# Side-chain substitutions in a minibinder against a DUF2283 protein

The target is a DUF2283 domain-containing protein from Methanomethylovorans.

Target sequence: MDSKYWLLVLIKIEDGQPVLENREEKGSLGEITQILASEGNILLNAIPITEKDYNLLRRIPENALDY

Starting binder sequence: SRLEAALVRELRAVNAEMNAAYEEGIEGAEEYARRLLEEDDDDEFEDTPEYRNLVRQGRAYESSGDASPDVLRYRALQQIAFEAVIRRVLRRLQ

Here is the predicted structure of the unmutated complex.
């Protein structure tokens, strides 16, 4: 899979609270995964997406309704 | 931790089902997420904050002249499914 753009689903436990997050990343999945792990994130999913999707998703952040 | 291990295990299982459904089309992923939410006696699918955010995002996208792509819907569907699983795991640990 040679995608340059990814939709990622992450989870992190903060003070006993699960925090679910979506992120859009550009680059090598291996390098991205290593950086995310160093920040305490657990990668649940990595979906290859197009450049158009990447730019769209970054304009409309997933956490706009904080619920 | 035990909470973390349980969440990762359950969420990865649901993620595998969601990915398989999405490979067959966005409607399959939607059906799976809907069934998962309804099995937990949670709010109706259309009343979830995640679905309401999806509708808002779609309106913003259409205002810019672009069609709302399936990936935006899938992102919202994943959130709905994962939040339902998170609630289920937390309830079990009470």
């Amino acid at each position: 899979m040679d995608s340059k753009y990814w939709l990622l689903v992450l989870i992190k436990i903060e003070d006993g609270q699960p925090v679910l997050e979506n992120r859009e990343e550009k680059g090598s999945l291996g390098e991205i995964t290593q950086i995310l792990a160093s920040e305490g994130n657990i990668l649940l999913n990595a979906i290859p997406i197009t450049e158009k999707d990447y730019n769209l998703l970054r304009r409309i952040p997933e956490n706009a309704l904080d619920y | 931790s035990r909470l973390e291990a349980a969440l990762v295990r359950e969420l990865r299982a649901v993620n595998a089902e969601m990915n398989a459904a999405y490979e067959e089309g966005i409607e399959g992923a939607e059906e799976y997420a809907r069934r998962l939410l309804e099995e937990d006696d949670d709010d109706e699918f259309e009343d979830t904050p995640e679905y309401r955010n999806l509708v808002r995002q779609g309106r913003a996208y259409e205002s810019s002249g672009d069609a709302s792509p399936d990936v935006l819907r899938y992102r919202a569907l994943q959130q709905i499914a994962f939040e339902a699983v998170i609630r289920r795991v937390l309830r079990r640990l009470q």

Every structure and every effect on binding described here is predicted by computation rather than measured.

## Contacts with the target's strands and helices

Trial 1 takes the starting design as the reference, the best design so far, and changes binder Glu4 to Gln and Phe82 to Gln. The pair is predicted to impair binding. In the reference, Glu4 on helix 1 lies against target Ile13 and Ile42, while Phe82 on helix 4 covers target Val9 and Leu20, all nonpolar strand residues. The variant cannot be placed reliably on the target, and the loss of the charge cannot be separated from the loss of the ring.

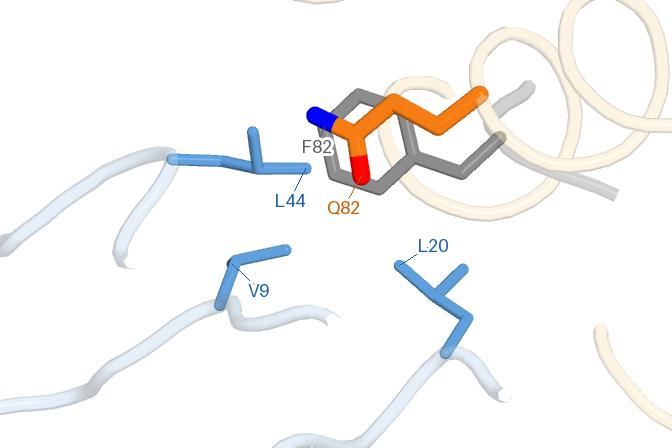
Binder Phe82 to Gln beside target Val9, Leu20 and Leu44, with the old side chain in gray, the new one in orange and target residues in blue. Only one of the repeated predictions is pictured each time, with dashes for its possible hydrogen bonds; the text goes by what most predictions agree on, which may be fewer bonds.

Trial 2 changes binder Pro69 to Ala and Arg75 to Gln, which is predicted to be harmless and leaves the reference in place. Ala69, in the loop before helix 4, gives up the proline's contact with target Leu56. On helix 4, Gln75 still meets target Leu7 but loses the arginine's salt bridge to Glu24, its hydrogen bond to the Ile60 backbone and its contacts with Asn22 and Leu57. Binder Gln79 gains a hydrogen bond to target Asn22 and binder Phe82 reaches target Leu44, which may offset these losses.

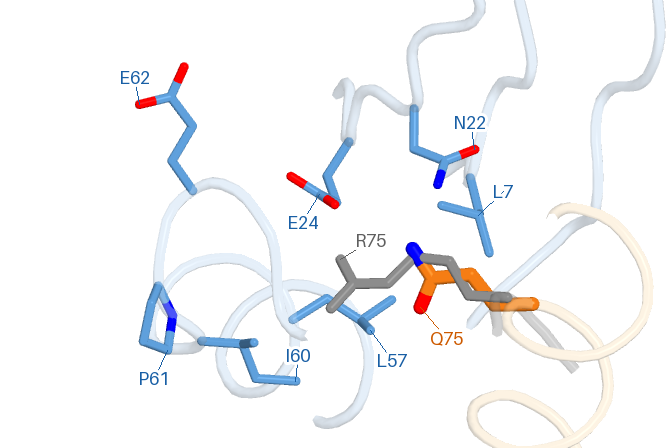
Binder Arg75 to Gln among target Leu7, Asn22, Glu24, Leu57 and Ile60.

In trial 3, binder Arg12 to Asn together with Arg56 to Asp is computed to be unfavorable. Arg12 on helix 1 only grazes target Ile42, Leu43 and Leu44, and Arg56 on helix 3 rests against target Leu65. Both substitutions shorten a side chain and remove a positive charge, but without a dependable model of the complex neither can be singled out.

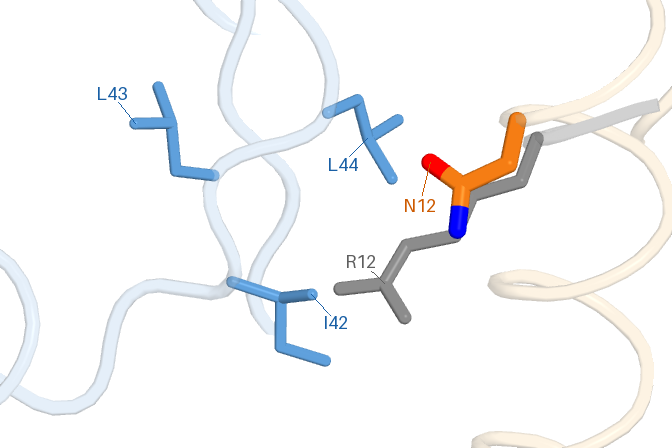
Binder Arg12 to Asn next to target Ile42, Leu43 and Leu44.

Trial 4 changes only binder Glu4 to Tyr, and predicted affinity is lower. An aromatic ring might seem a good partner for target Ile13 and Ile42, which the glutamate touches, yet the variant has no well-defined position on the target. The ring may fit poorly at this end of helix 1, or the negative charge may be useful.

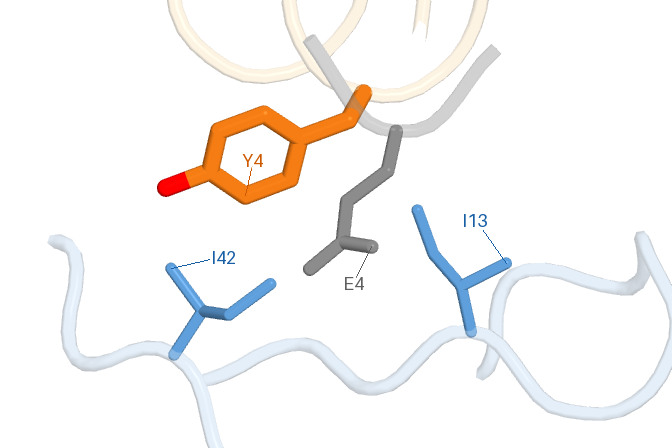
Binder Glu4 to Tyr with target Ile13 and Ile42.

Binder Leu72 to Met, in trial 5, is predicted to be harmful. Leu72 sits early in helix 4 against Leu57 of a target helix, and the methionine's contacts cannot be assigned with confidence. Both side chains are nonpolar, so the site plausibly prefers the compact, branched leucine to a longer and more flexible chain.

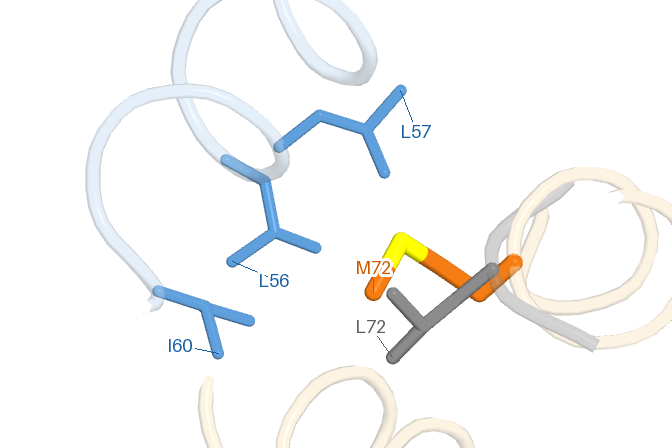
Binder Leu72 to Met facing target Leu56, Leu57 and Ile60.

## Helix 4 and the loop before it

Trial 6 combines binder Asp66 to Lys with Ile86 to Trp and is predicted to impair binding. Asp66, in the loop, has no persistent partner in the reference, whereas Ile86, late in helix 4, lies against target Pro18. The variant's placement is uncertain. Tryptophan could crowd that proline, and lysine could be repelled by target Lys52 and Arg59 near the loop.

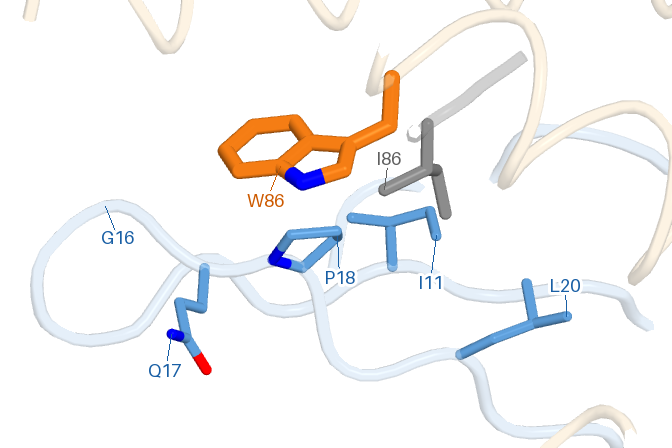
Binder Ile86 to Trp near target Ile11, Pro18 and Leu20.

Trial 7 changes binder Glu83 to Met; predicted affinity is essentially unchanged, and the substitution is not kept. Glu83 on helix 4 only skims target Leu20, and methionine forms no lasting contact. A more hydrophobic side chain appears to offer little where it does not engage the target.

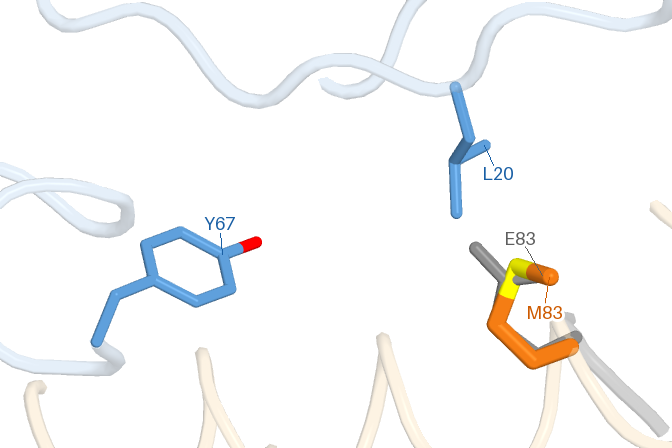
Binder Glu83 to Met with target Leu20 and Tyr67.

In trial 8, binder Pro69 to Leu with Ile86 to Val is computed to be unfavorable. The original residues touch target Leu56 and Pro18, respectively, and no reliable arrangement emerges for the variant. Valine may fall short of the target proline, or leucine may suit the loop poorly, but the pair does not distinguish these explanations.

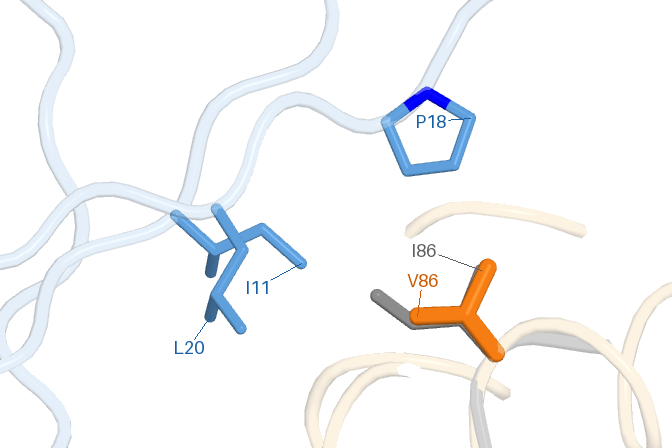
Binder Ile86 to Val beside target Ile11, Pro18 and Leu20.

Trial 9 changes binder Glu4 to Val and Val71 to Gln, and predicted affinity is lower. Val71, at the start of helix 4, sits against target Asp53 and Leu57, where a polar amide may be costly to bury, although the variant's contacts are unresolved. Gln, Tyr and Val at binder position 4 all occur in designs predicted to be weaker, but only Tyr is tested alone.

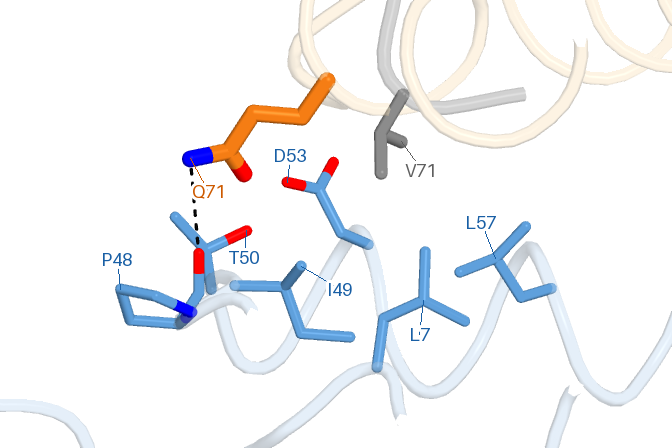
Binder Val71 to Gln among target Leu7, Ile49, Asp53 and Leu57.

## Helix 1 against the strands

Trial 10 changes binder Leu11 to Lys and is predicted to be strongly harmful. Leu11 lies against target Leu44 on the nonpolar face of the strands, and the lysine variant finds no convincing fit. A likely reason is the cost of stripping water from a charged group beside side chains that cannot compensate for it.

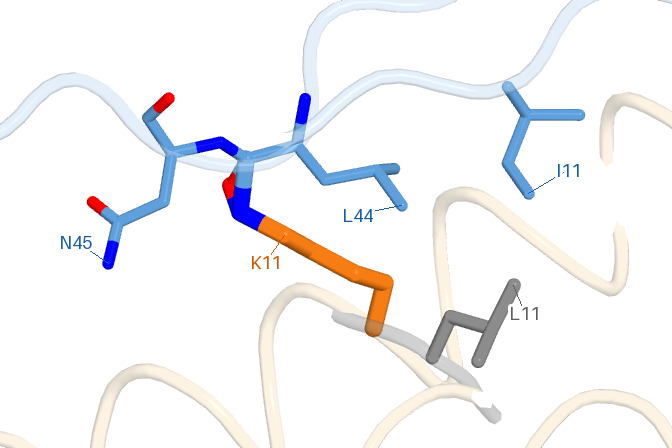
Binder Leu11 to Lys facing target Ile11, Leu44 and Asn45.

Binder Leu11 to Phe and Asp66 to Glu, paired in trial 11, are predicted to be harmless and are not carried forward. Phe11 keeps the contact with target Leu44, the longer Glu66 forms a salt bridge with target Arg59, and binder Tyr22 reaches target Ile47. Meanwhile binder Leu7 leaves target Pro18, and binder Asn15 loses its hydrogen bond to target Asn45. Gains and losses may roughly cancel.

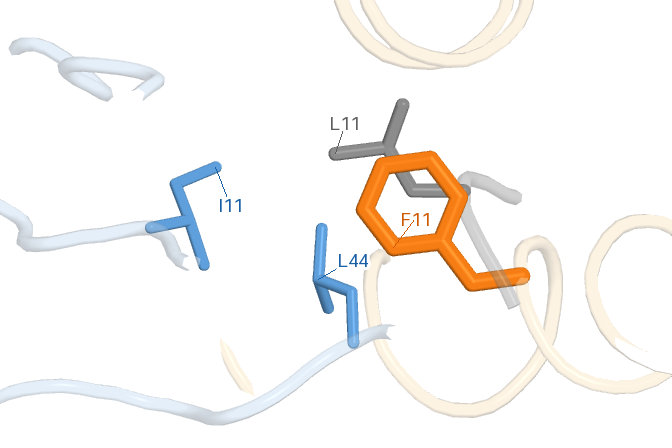
Binder Leu11 to Phe with target Ile11 and Leu44.

Trial 12 changes binder Leu7 to Phe and Arg56 to Val, a combination computed to be unfavorable. In the reference these residues meet target Pro18 and Leu65, respectively. The ring may be too bulky, or valine too short and less suited to a helix, but the modelled complex is too uncertain to show either.

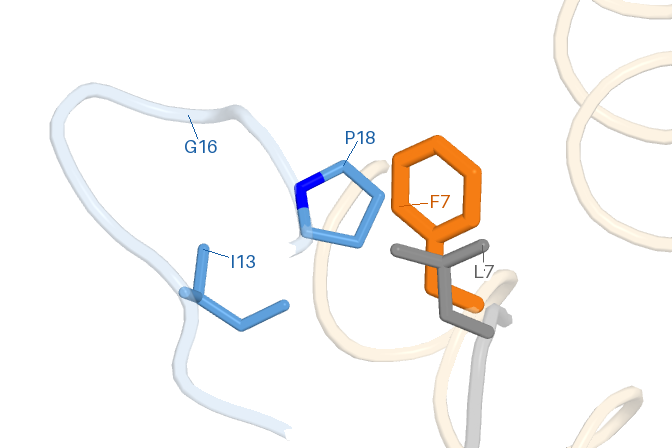
Binder Leu7 to Phe near target Ile13, Gly16 and Pro18.

## The loop beside the target's helices

Trial 13 changes binder Pro69 to Val, which is predicted to improve binding, and the variant becomes the reference. Proline touches target Leu56, whereas valine has no persistent contact, so its own packing does not explain the gain. Elsewhere, binder Arg75 gains a hydrogen bond to the backbone of target Leu57, and binder Gln78 gains one to target Asn45. Valine may let the loop seat helix 4 more favorably. Whether removing proline suffices is unclear, since Ala and Leu, each paired with another substitution, bring no predicted gain.

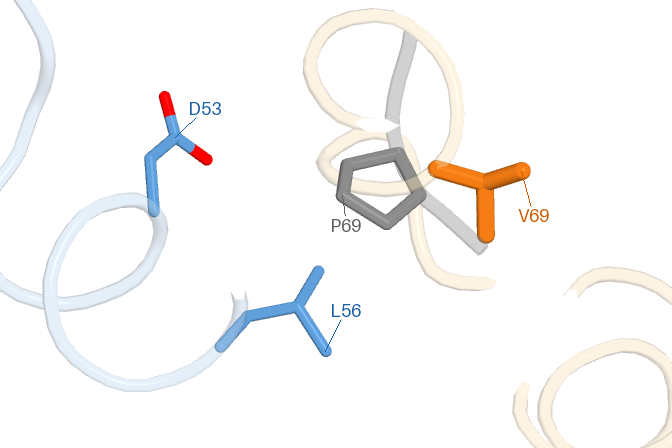
Binder Pro69 to Val beside target Asp53 and Leu56.

With binder Leu3 to His and Asp66 to Gln in trial 14, predicted affinity is much lower. In the current reference, Asp66 forms a salt bridge with target Lys52, while Leu3 on helix 1 lightly brushes target Gly16. Neutral glutamine cannot preserve the charge pair, which may contribute, though histidine could also be responsible and the variant's binding geometry is unresolved.

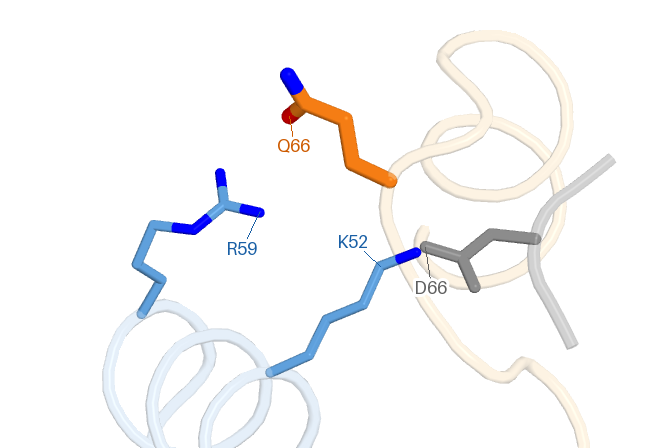
Binder Asp66 to Gln, with the variant laid onto the reference's pose, near target Lys52 and Arg59.

Trial 15 changes binder Ala67 to Gly and Val71 to Ile; the pair is predicted to be helpful, and both join Val69 in the reference. Isoleucine retains valine's contacts with target Asp53 and Leu57 and extends to Leu7 and Ile49, apparently filling more of the nonpolar space between the target's helix and strands. Gly67 makes glancing contact with target Lys52, where alanine has no regular partner. The extra packing is a plausible cause, but a more flexible loop may share the credit.

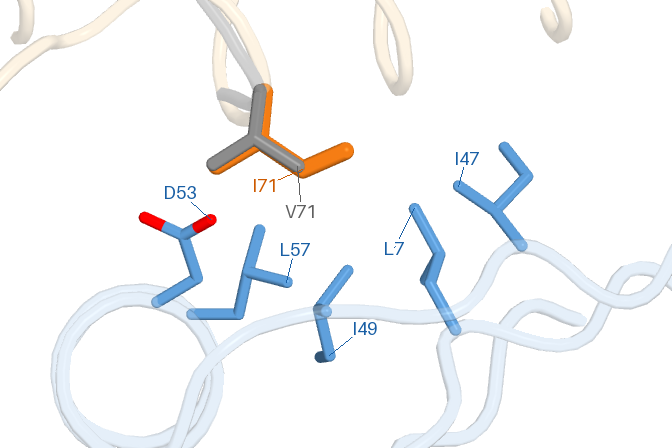
Binder Val71 to Ile among target Leu7, Ile47, Ile49, Asp53 and Leu57.

## The interface margins and the strand face

Trial 16 changes binder Arg12 to Asn, this time alone, and is predicted to impair binding severely. Arginine lies loosely along target Ile42, Leu43 and Leu44, and asparagine keeps only a faint contact with Leu44. Such light contacts do not explain so large an effect. The lost charge or asparagine's lower tendency to form a helix may matter.

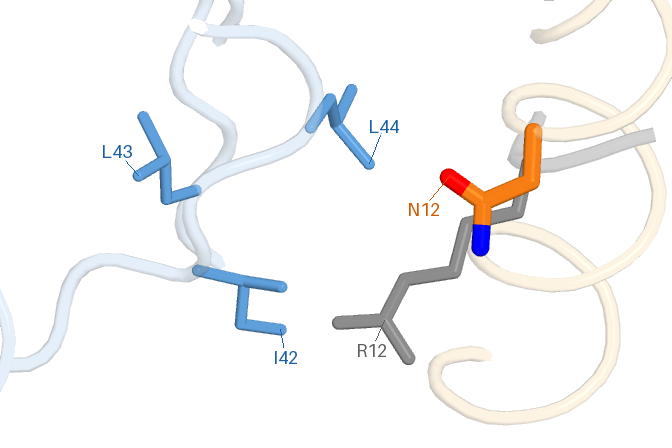
Binder Arg12 to Asn alongside target Ile42, Leu43 and Leu44.

In trial 17, binder Glu38 to Ala with Asn53 to Arg is computed to be unfavorable. Position 38, on helix 2, has no sustained target contact in either form. On helix 3, Asn53 hydrogen bonds to the backbone of target Ala64; arginine keeps that bond, adds another to the Leu65 backbone and lies against Leu65 and Tyr67. Binder Leu72 also gains contact with target Leu57. These additions leave the outcome unexplained, and the cost could lie with either substitution.

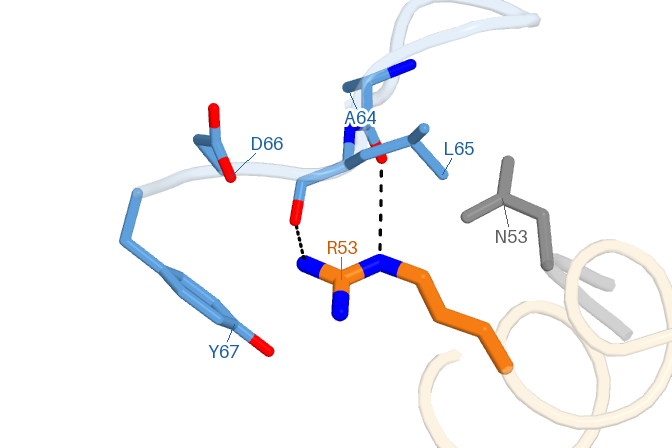
Binder Asn53 to Arg with target Ala64, Leu65, Asp66 and Tyr67.

Trial 18 changes binder Leu11 to Ser and Phe82 to Asn, and predicted affinity is higher, so both are carried forward. Ser11 still touches target Leu44, while Asn82 keeps target Leu20 but loses the ring's contacts with Val9 and Leu44. Binder Gln78 now lies against target Val9 and Ile47, and binder Leu72 against target Leu57, whereas binder Gln57 and Leu90 part from target Ile60 and Pro18, respectively. Smaller, uncharged side chains may let the helices settle differently on the strands, although neither substitution is tested alone.

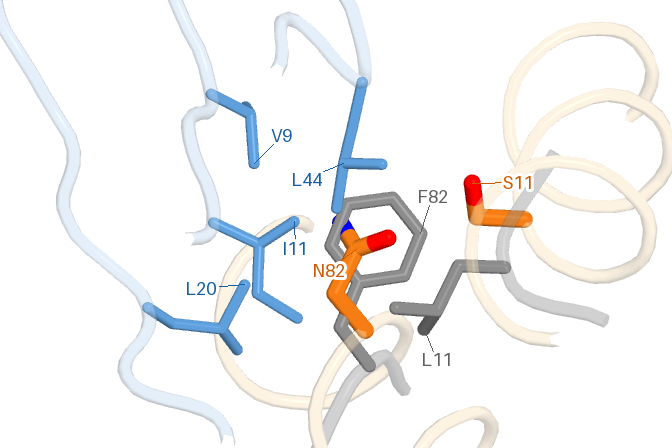
Binder Leu11 to Ser and Phe82 to Asn facing target Val9, Ile11, Leu20 and Leu44.

## The whole interface

The design from trial 18 is the best overall, with a predicted affinity far higher than that of the start. It carries Leu11 to Ser, Ala67 to Gly, Pro69 to Val, Val71 to Ile and Phe82 to Asn, and its interface is modelled with confidence.

Final binder sequence: SRLEAALVRESRAVNAEMNAAYEEGIEGAEEYARRLLEEDDDDEFEDTPEYRNLVRQGRAYESSGDGSVDILRYRALQQIANEAVIRRVLRRLQ

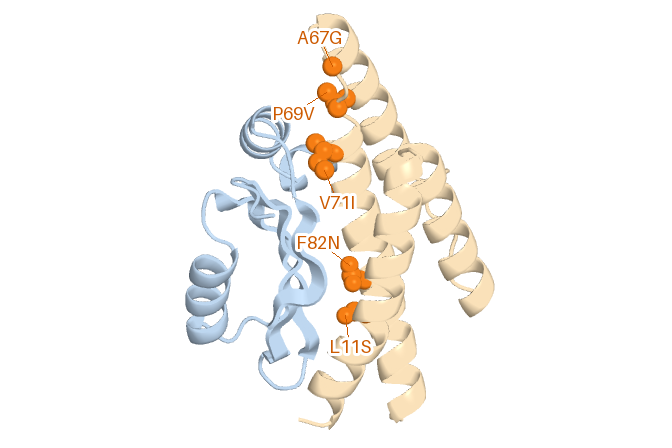
The whole final complex, with the target in pale blue, the binder in pale orange and the side chains that differ from the start as orange spheres.

The predictions favor branched nonpolar side chains on both of the target's hydrophobic surfaces. On the helical side, binder Ile71 meets target Leu7, Ile49 and Leu57, binder Leu72 meets target Leu56, Leu57 and Ile60, and binder Val69 now touches target Leu56. On the strands, binder Leu7 and Ile86 cover target Ile11 and Pro18, with binder Leu3 on target Ile13 and binder Val8 on target Ile42. Polar residues complete the interface: binder Asn19 and Gln78 hydrogen bond to target Asn45, and binder Arg75 to the backbone of target Leu57 and Ile60, although Gln75 is tolerated alongside Ala69.

Within the binder, the predictions also favor the small, neutral pair of Ser11 and Asn82, retention of Glu4 and Arg12, and probably an acidic residue at position 66 near target Lys52 and Arg59. They argue most strongly against Lys at binder position 11 and Asn at 12, and also against Tyr at 4 and Met at 72. Less certainly, because the evidence comes from paired substitutions, they disfavor His at 3, Phe at 7, Gln at 71, and the replacements tried for Arg56 and Ile86.